## The starting design

The starting design was an antibody Fv modelled against a ribbon-helix-helix CopG domain-containing protein from unclassified Caudoviricetes. All structures and binding effects described here were predicted by computation, not observed in experiments.

Target: MTGIRVYTLLTPGQKAELTALAAKLDRSVSYLIGRAIKDHIGGRARYSSAEATKKVFTRTDKETADRVKAVAAANSVHEWEVVNAAVETYLEAQN

Starting Fv: VH: EVQLQESGAELMKPGASVKISCKATGYTFTDHDIEWIKQRPGHSLEWIGEIDPGDGITYYNEKVKGKVTFTADASSNTAYMQLSSLTSEDSAVYYCARLDLGLDYWGQGTTLTVSS VL: DIELTQSPATLSVTPGDSVSLSCRASQSVSDYLHWYQQKSHESPRLLIKYASTLESGIPSRFSGSGSGTDFTLSINSVETEDFGVYFCQQGYIVPDTFGGGTKLDIK

Predicted complex (target, then binder):
Amino acid sequence: MTGIRVYTLLTPGQKAELTALAAKLDRSVSYLIGRAIKDHIGGRARYSSAEATKKVFTRTDKETADRVKAVAAANSVHEWEVVNAAVETYLEAQN
Amino acid sequence: EVQLQESGAELMKPGASVKISCKATGYTFTDHDIEWIKQRPGHSLEWIGEIDPGDGITYYNEKVKGKVTFTADASSNTAYMQLSSLTSEDSAVYYCARLDLGLDYWGQGTTLTVSS
Amino acid sequence: DIELTQSPATLSVTPGDSVSLSCRASQSVSDYLHWYQQKSHESPRLLIKYASTLESGIPSRFSGSGSGTDFTLSINSVETEDFGVYFCQQGYIVPDTFGGGTKLDIK
């Protein structure tokens, strides 16, 4: 099932990097968040809530959304923090 | 000063097609999906679907399969909804709205009347 | 499709009363539940997003709570400008859906 919404908060720096990458790839920020979740979600990722203020979101499939939820529960963090960590890992992989 | 300005009221015959516009100002158009909402008199709000103006990805309510098409023109900051094969069931107010978790800004609504 | 059931259908109150409006989803929508106010002949206005986040410019007498399937909009000390229809909306699973609305009337 496709079309489940997930969101995150990004730091201004993360948002700027993601926006620049989206422009370089001729894609939307939403598309890249979807890639980040699919490719880089993990239960042992470090989670940061400091300075994350820029809302962004995407839609994904049920399996991926369920993984976000499960990882958030396992680490006692919010779903958006799980997505933020996936985005950070994705951005690091693009360097 | 975010604004969504919709095109004017439409009076149409059954079987025709119509294209409603939604011009966005006051923000970066490609940063937010545009969602389309239908409201018939005395009824609740009905989600028609959404478009990401950044990459053109759309989602439609299955109930409008084959009736509705969304487009977006980043050069004019305008989203469009085309309805085809109009019937009296299409008579409603149609809203565009900006997505920011919820729908934080709404157009003024476009009244569509379909009558023979 | 996710059904959102709002109750009560109509709520008659006197200005100054505090009220709670219910929205129940037929399956979990996580926190992607939003609340809107619609007055006659106007576009809806976003009040609460993501279950409990107050939208900028909305009076603090409005608050939202809940997660998953059970959500509540609370209005502390209703004012005369608060009368109208209130809708909940889930934005979690396509198709997004709205509740049938709760009409808030003056008693």

Numbering runs sequentially along each chain and follows no antibody scheme. Antibody positions are marked heavy-chain or light-chain.

The Fv sat across the target's strands. Heavy-chain Glu50 and light-chain Asp96 formed salt bridges with target Arg5 and Arg59, heavy-chain Glu35 with Arg5, and heavy-chain Asp100 with target Lys55. Light-chain Gly91, Tyr92 and Val94 made backbone hydrogen bonds near the target's N-terminus, while light-chain Tyr32 and Tyr50 and heavy-chain Leu101 gathered around target Tyr7. Heavy-chain Asp52 and Asp55 reached Ser28 in a target loop.

Each mutant was built on and compared with the best design so far, called the template.

## Mutant 1

Heavy-chain Asp100, the CDR-H3 partner of target Lys55, was changed to Lys. Predicted affinity decreased sharply, and the change was dropped. No reliable pose emerged, but replacing a salt bridge with two neighbouring positive charges probably turned attraction into repulsion.

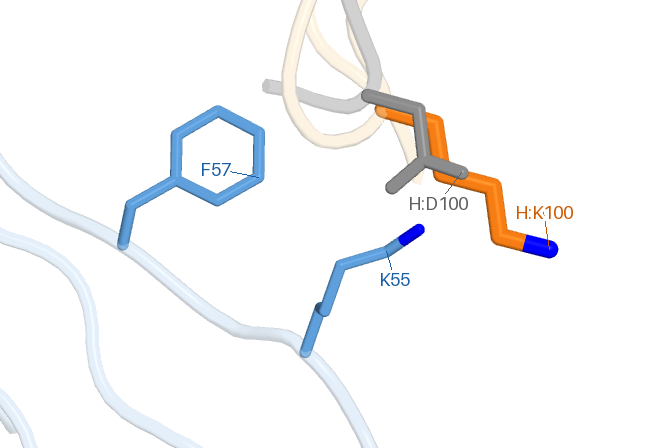
Heavy-chain Asp100 (gray) to Lys (orange), overlaid on the template's pose, with target Lys55 and Phe57 (blue). The close-ups each come from a single predicted structure, whose polar contacts are dashed; only those that persist from model to model count as bonds in the text.

## Mutant 2

In CDR-H2, heavy-chain Asp52 to Gly removed a side chain that hydrogen-bonded to target Ser28. Predicted binding was essentially unchanged, so the template stayed. Glycine made no lasting contact, suggesting that this hydrogen bond contributed little on balance.

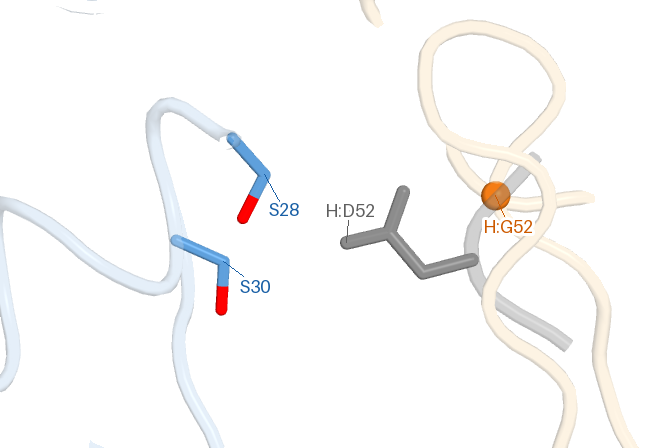
Heavy-chain Asp52 to Gly, with target Ser28 and Ser30.

## Mutant 3

Heavy-chain Asp33 to Phe replaced a CDR-H1 residue that only grazed target Arg5. The change was predicted to boost binding and entered the template. The ring rested against Ser30 in a target helix, and likely covered surface that the short, charged aspartate had left unused.

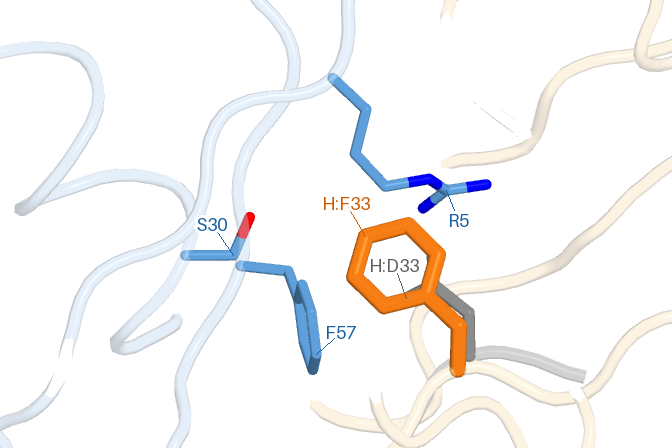
Heavy-chain Asp33 to Phe, with target Arg5, Ser30 and Phe57.

## Mutant 4

Heavy-chain Tyr59 to Phe was paired with light-chain Ile93 to Met. The CDR-H2 tyrosine lay against target Arg59, and the CDR-L3 isoleucine brushed target Gly3, Ile4 and Arg59. The pair came out level in the prediction and was not kept. Phenylalanine preserved the Arg59 contact, which apparently needed no hydroxyl, and methionine settled against Ile4 without evident benefit.

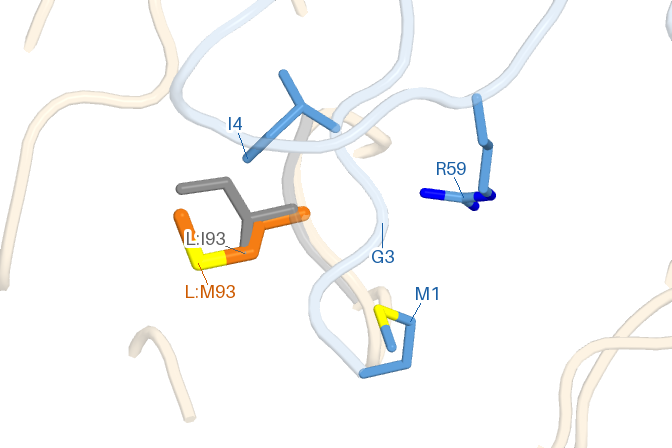
Light-chain Ile93 to Met, with target Met1, Gly3, Ile4 and Arg59.

## Mutant 5

Light-chain Gly91, whose backbone hydrogen-bonded to target Arg5, was changed to Asp. Predicted affinity held steady, and glycine stayed. Aspartate kept that bond and added a salt bridge to Arg5, while heavy-chain Asp55 gained contacts with target Arg27 and Ser28. Since Arg5 already had acidic partners, another may only have repaid the cost of shedding its water.

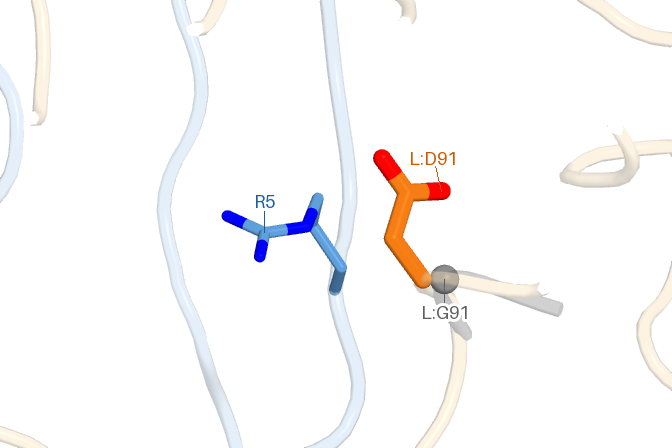
Light-chain Gly91 to Asp, beside target Arg5.

## Mutant 6

Heavy-chain Phe33 to Asn and heavy-chain Asp100 to Met replaced the ring on target Ser30 and the acid paired with target Lys55. This mutant was predicted to bind far more weakly and was discarded. It could not be placed with confidence. Lost packing and lost charge pairing were both plausible causes, but could not be separated.

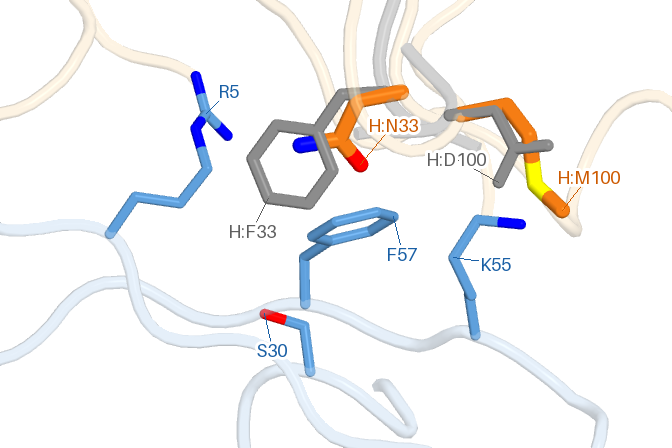
Heavy-chain Phe33 to Asn and Asp100 to Met, overlaid on the template's pose, with target Arg5, Ser30, Lys55 and Phe57.

## Mutant 7

Light-chain Val94 to Ile enlarged a CDR-L3 residue that touched target Gly3 and Arg59 and shared a backbone hydrogen bond with Gly3. The prediction barely moved, leaving valine in place. Isoleucine reproduced the same contacts, so its extra carbon seemed tolerated but idle.

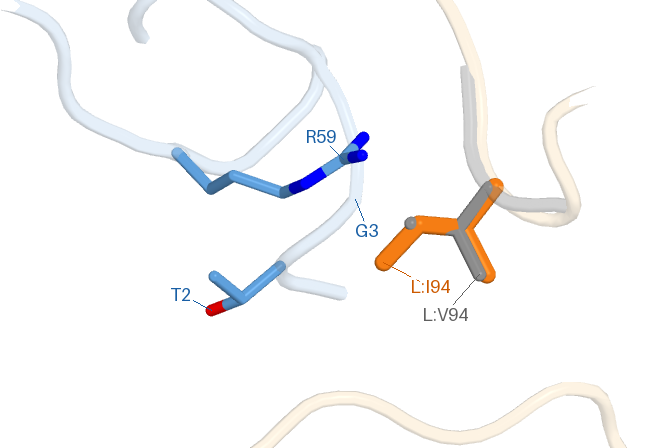
Light-chain Val94 to Ile, with target Thr2, Gly3 and Arg59.

## Mutant 8

Heavy-chain Asp52, hydrogen-bonded to target Ser28, was changed to Thr. Predicted affinity was about the same, and the template stood. Threonine only skimmed target Ser28 and Ser30, while heavy-chain Phe33 gained contact with target Phe57. As with glycine, the aspartate's bond appeared dispensable.

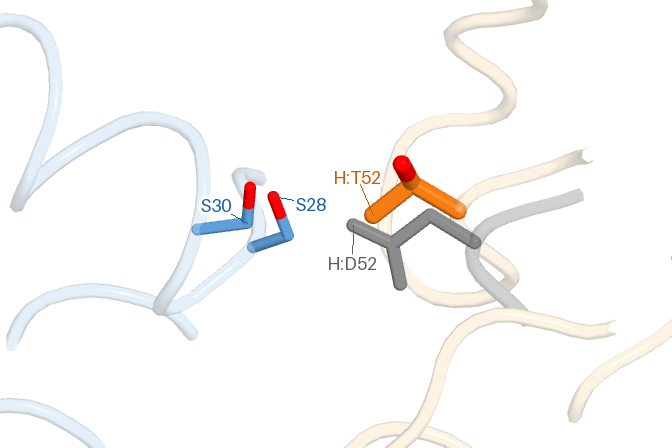
Heavy-chain Asp52 to Thr, with target Ser28 and Ser30.

## Mutant 9

Heavy-chain Leu99 to Asn came with light-chain Glu55 to Asp. The CDR-H3 leucine lay against target Arg5 and Phe57, whereas the CDR-L2 glutamate had no persistent contact. Together the changes were predicted to stabilize the complex, and both were carried forward.

Asparagine kept only the Phe57 contact, and the new aspartate stayed off the target. Elsewhere, hydrogen bonds appeared from the heavy-chain Asp100 backbone to target Lys55 and from light-chain Tyr32 to the target Arg5 backbone. Heavy-chain Phe33 met Phe57 as heavy-chain Leu101 left it. A polar residue may have let CDR-H3 settle better on this charged surface, although neither change was tested alone.

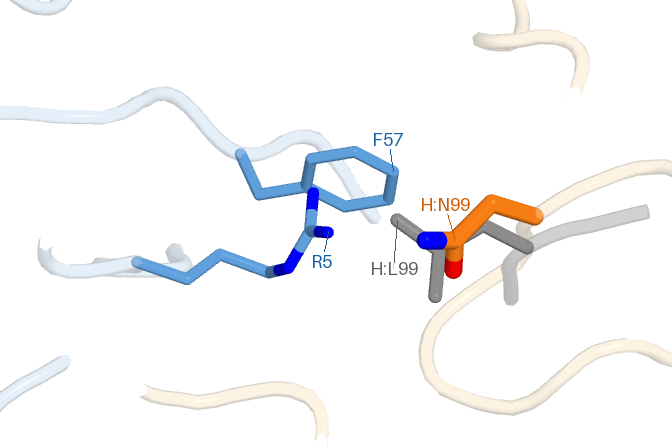
Heavy-chain Leu99 to Asn, with target Arg5 and Phe57.

## Mutant 10

Heavy-chain Asp55 to Gln was combined with light-chain Val94 to Arg. The CDR-H2 aspartate touched target Arg27 and hydrogen-bonded to Ser28, and the valine sat against target Gly3 and Arg59. The mutant came out far behind in the prediction and was set aside. Its pose was uncertain. A long, positive side chain near Arg59 could have been repelled, though the glutamine may also have contributed.

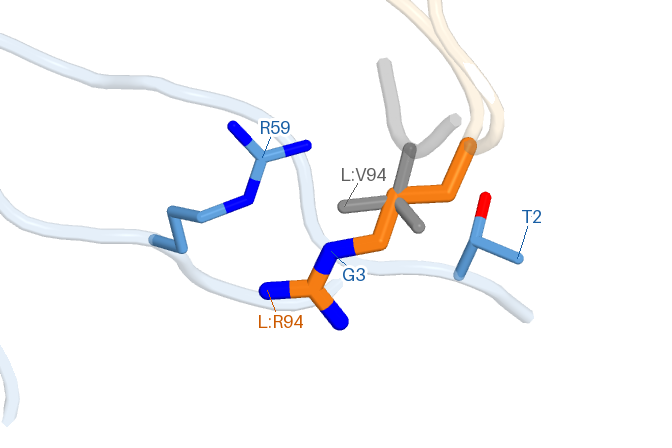
Light-chain Val94 to Arg, with target Thr2, Gly3 and Arg59.

## Mutant 11

Light-chain Tyr32 to Glu replaced a CDR-L1 residue that lay against target Arg5 and Tyr7 and hydrogen-bonded to their backbones. The change was predicted to diminish binding greatly, so tyrosine remained. No dependable pose was found. Despite the positive charges nearby, glutamate presumably could not stand in for a broad ring bearing a hydroxyl.

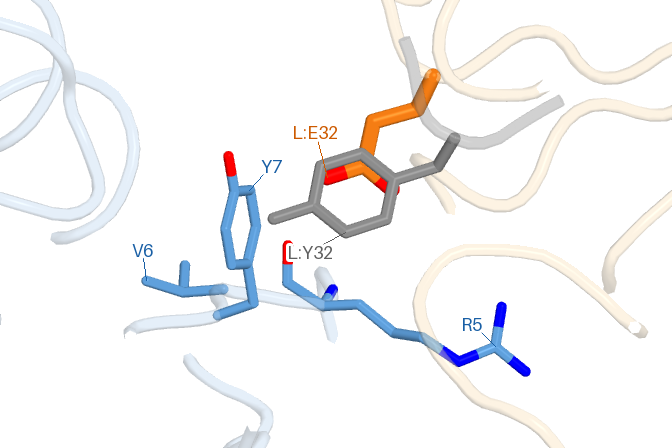
Light-chain Tyr32 to Glu, with target Arg5, Val6 and Tyr7.

## Mutant 12

Heavy-chain Asn99 to Ala shortened a residue touching target Phe57, and light-chain Asp96 to Asn neutralized the CDR-L3 partner of target Arg5 and Arg59. Predicted affinity decreased steeply, and neither was kept.

Alanine scarcely reached Phe57, and the new asparagine offered only a hydrogen bond to Arg59. Heavy-chain Glu35 regained a salt bridge to Arg5, but the hydrogen bonds gained in mutant 9 disappeared. The missing charge was a likely cause, with alanine's share unresolved.

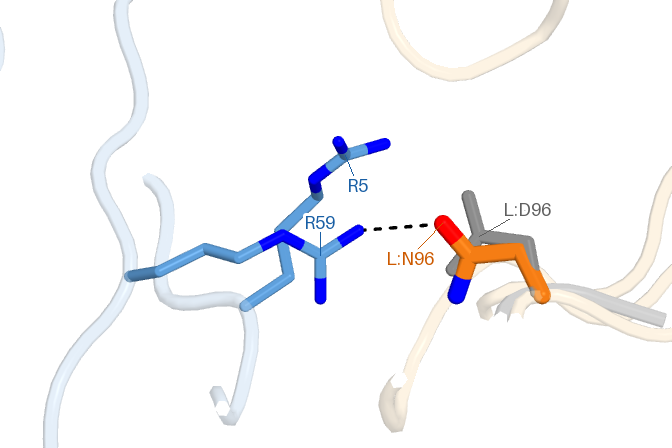
Light-chain Asp96 to Asn, with target Arg5 and Arg59.

## Mutant 13

Light-chain Tyr92 to Trp and light-chain Val94 to Tyr were made together. The original tyrosine touched target Ile4 and hydrogen-bonded to target Lys69 and the Arg5 backbone, while the valine met target Gly3 and Arg59. The pair was predicted to destabilize the complex severely and was dropped. With no trustworthy pose, one could only suspect that added bulk at either site disturbed the backbone pairing between CDR-L3 and the target.

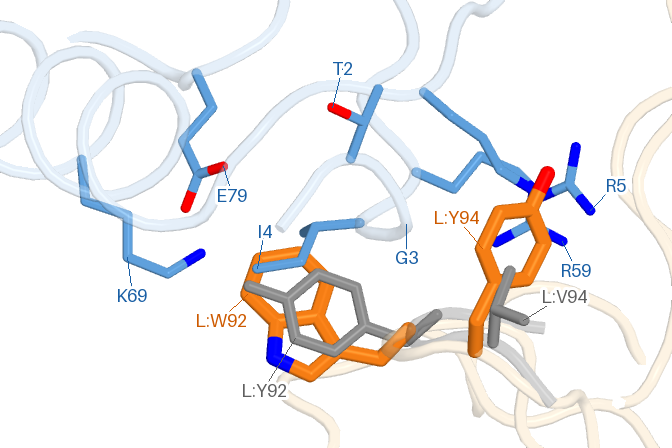
Light-chain Tyr92 to Trp and Val94 to Tyr, overlaid on the template's pose, with target residues including Gly3, Ile4, Arg5, Arg59 and Lys69.

## Mutant 14

Light-chain Tyr92, in contact with target Ile4, Arg5 and Lys69, was changed to Asp. The mutant was predicted to bind much more weakly, and the template stood. Its placement was unresolved. Aspartate was probably too short to reach Lys69 and too polar to cover Ile4.

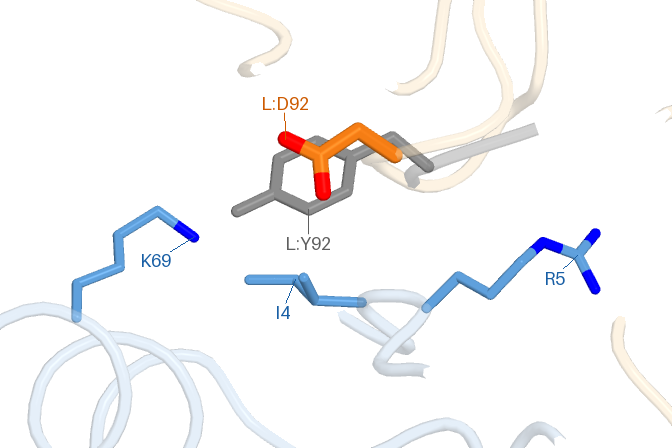
Light-chain Tyr92 to Asp, with target Ile4, Arg5 and Lys69.

## Mutant 15

Heavy-chain Leu101 to Gln altered the CDR-H3 residue resting on target Tyr7 and Lys55. A large decrease in predicted affinity followed, so leucine stayed. Glutamine kept only the Lys55 contact, and heavy-chain Asp100 lost its salt bridge and backbone hydrogen bond to that lysine. Lys55 also no longer sat near the like-charged light-chain Lys49, evidently too small a compensation. Leucine's nonpolar packing may have held the loop in position.

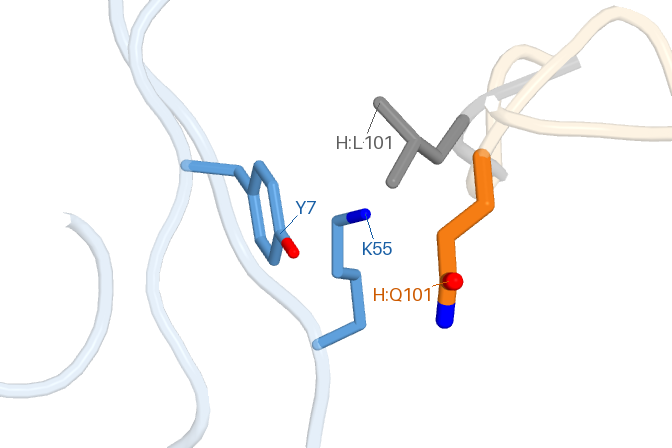
Heavy-chain Leu101 to Gln, with target Tyr7 and Lys55.

## Mutant 16

Heavy-chain Asp55 to Thr, at the contact with target Arg27 and Ser28, accompanied light-chain Asp96 to Glu, at the salt bridges to target Arg5 and Arg59. The combination fell far behind in the prediction and was discarded.

Glutamate kept the salt bridges, but threonine merely touched Ser28. Heavy-chain Phe33 left target Ser30 and Phe57, and heavy-chain Asp52 lost its Ser28 bond, although heavy-chain Glu35 and Leu101 and light-chain Tyr92 gained contacts. Either the lost acid or the lengthened one may have shifted the heavy chain's seating.

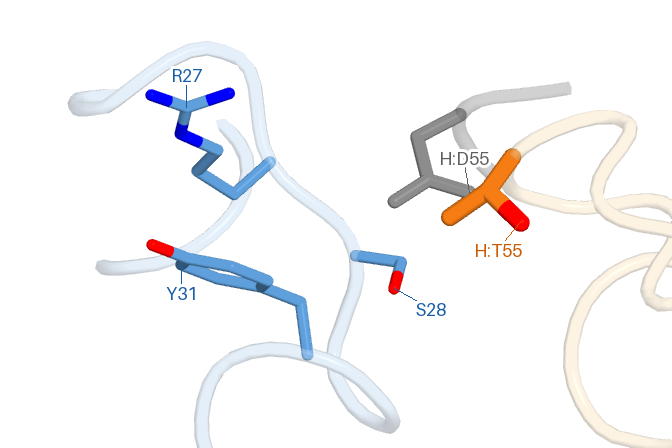
Heavy-chain Asp55 to Thr, with target Arg27, Ser28 and Tyr31.

## Mutant 17

Light-chain Asp96 to Val, made alone, replaced the acid bridging target Arg5 and Arg59. It was predicted to diminish binding drastically and was not adopted. No convincing pose remained. A nonpolar side chain likely left the clustered arginines short of countercharge, consistent with mutant 12.

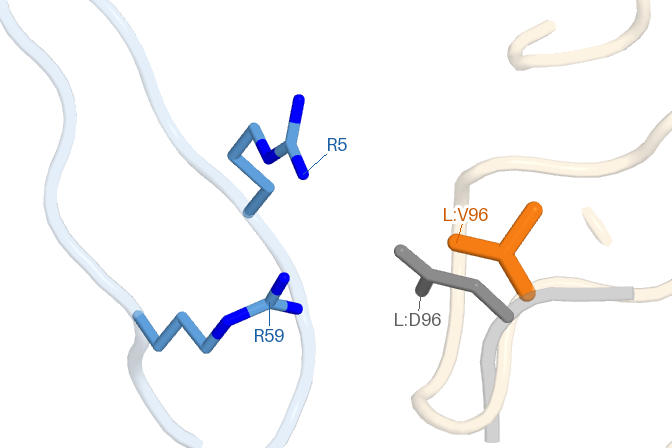
Light-chain Asp96 to Val, with target Arg5 and Arg59.

## Mutant 18

Heavy-chain Phe33 to Trp enlarged the ring lying on target Ser30 and Phe57. This mutant was predicted to bind more tightly and became the template. Tryptophan kept those contacts, reached target Arg59 and hydrogen-bonded to Ser30. Heavy-chain Asp55 also gained a salt bridge to target Arg27, and light-chain Tyr92 a backbone hydrogen bond to Arg59. The indole's wider face and NH donor probably suited this partly polar patch.

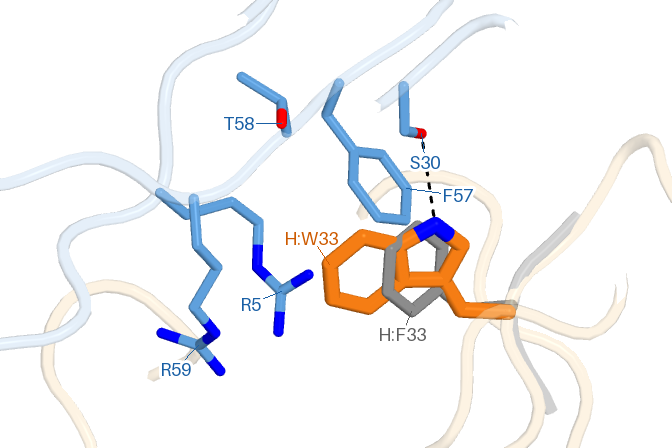
Heavy-chain Phe33 to Trp, with target Arg5, Ser30, Phe57, Thr58 and Arg59.

## The final design

Mutant 18 was the best overall and came out far ahead of the starting design in the prediction. Its net changes were heavy-chain Asp33 to Trp, heavy-chain Leu99 to Asn and light-chain Glu55 to Asp.

Final Fv: VH: EVQLQESGAELMKPGASVKISCKATGYTFTDHWIEWIKQRPGHSLEWIGEIDPGDGITYYNEKVKGKVTFTADASSNTAYMQLSSLTSEDSAVYYCARNDLGLDYWGQGTTLTVSS VL: DIELTQSPATLSVTPGDSVSLSCRASQSVSDYLHWYQQKSHESPRLLIKYASTLDSGIPSRFSGSGSGTDFTLSINSVETEDFGVYFCQQGYIVPDTFGGGTKLDIK

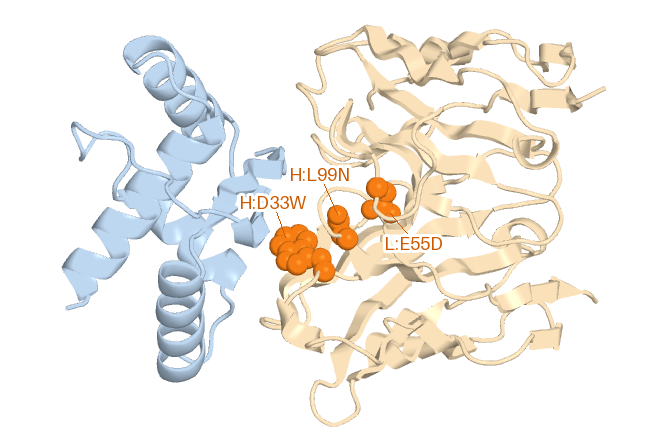
The final complex, with the target pale blue, the Fv pale orange and side chains differing from the start as orange spheres.

## What the target wanted

The predictions favored well-placed acids facing the target's basic strands: light-chain Asp96 at target Arg5 and Arg59, alongside the unvaried heavy-chain Glu50, and heavy-chain Asp100 at target Lys55. Around these they favored aromatic or nonpolar packing, with light-chain Tyr32 and heavy-chain Leu101 on target Tyr7, light-chain Tyr92 on target Ile4, and a large ring at heavy-chain position 33, preferably Trp, over target Ser30 and Phe57.

Support for heavy-chain Asp55 and Asn99, light-chain Asp55, and a compact side chain at light-chain position 94 was less certain, resting on paired changes. Heavy-chain position 52 tolerated small replacements, and an extra acid at light-chain position 91 brought no predicted gain.

The predictions argued against reversing or removing the key negative charges, trading packing residues for polar or acidic ones and, more tentatively, crowding CDR-L3 where its backbone paired with the target.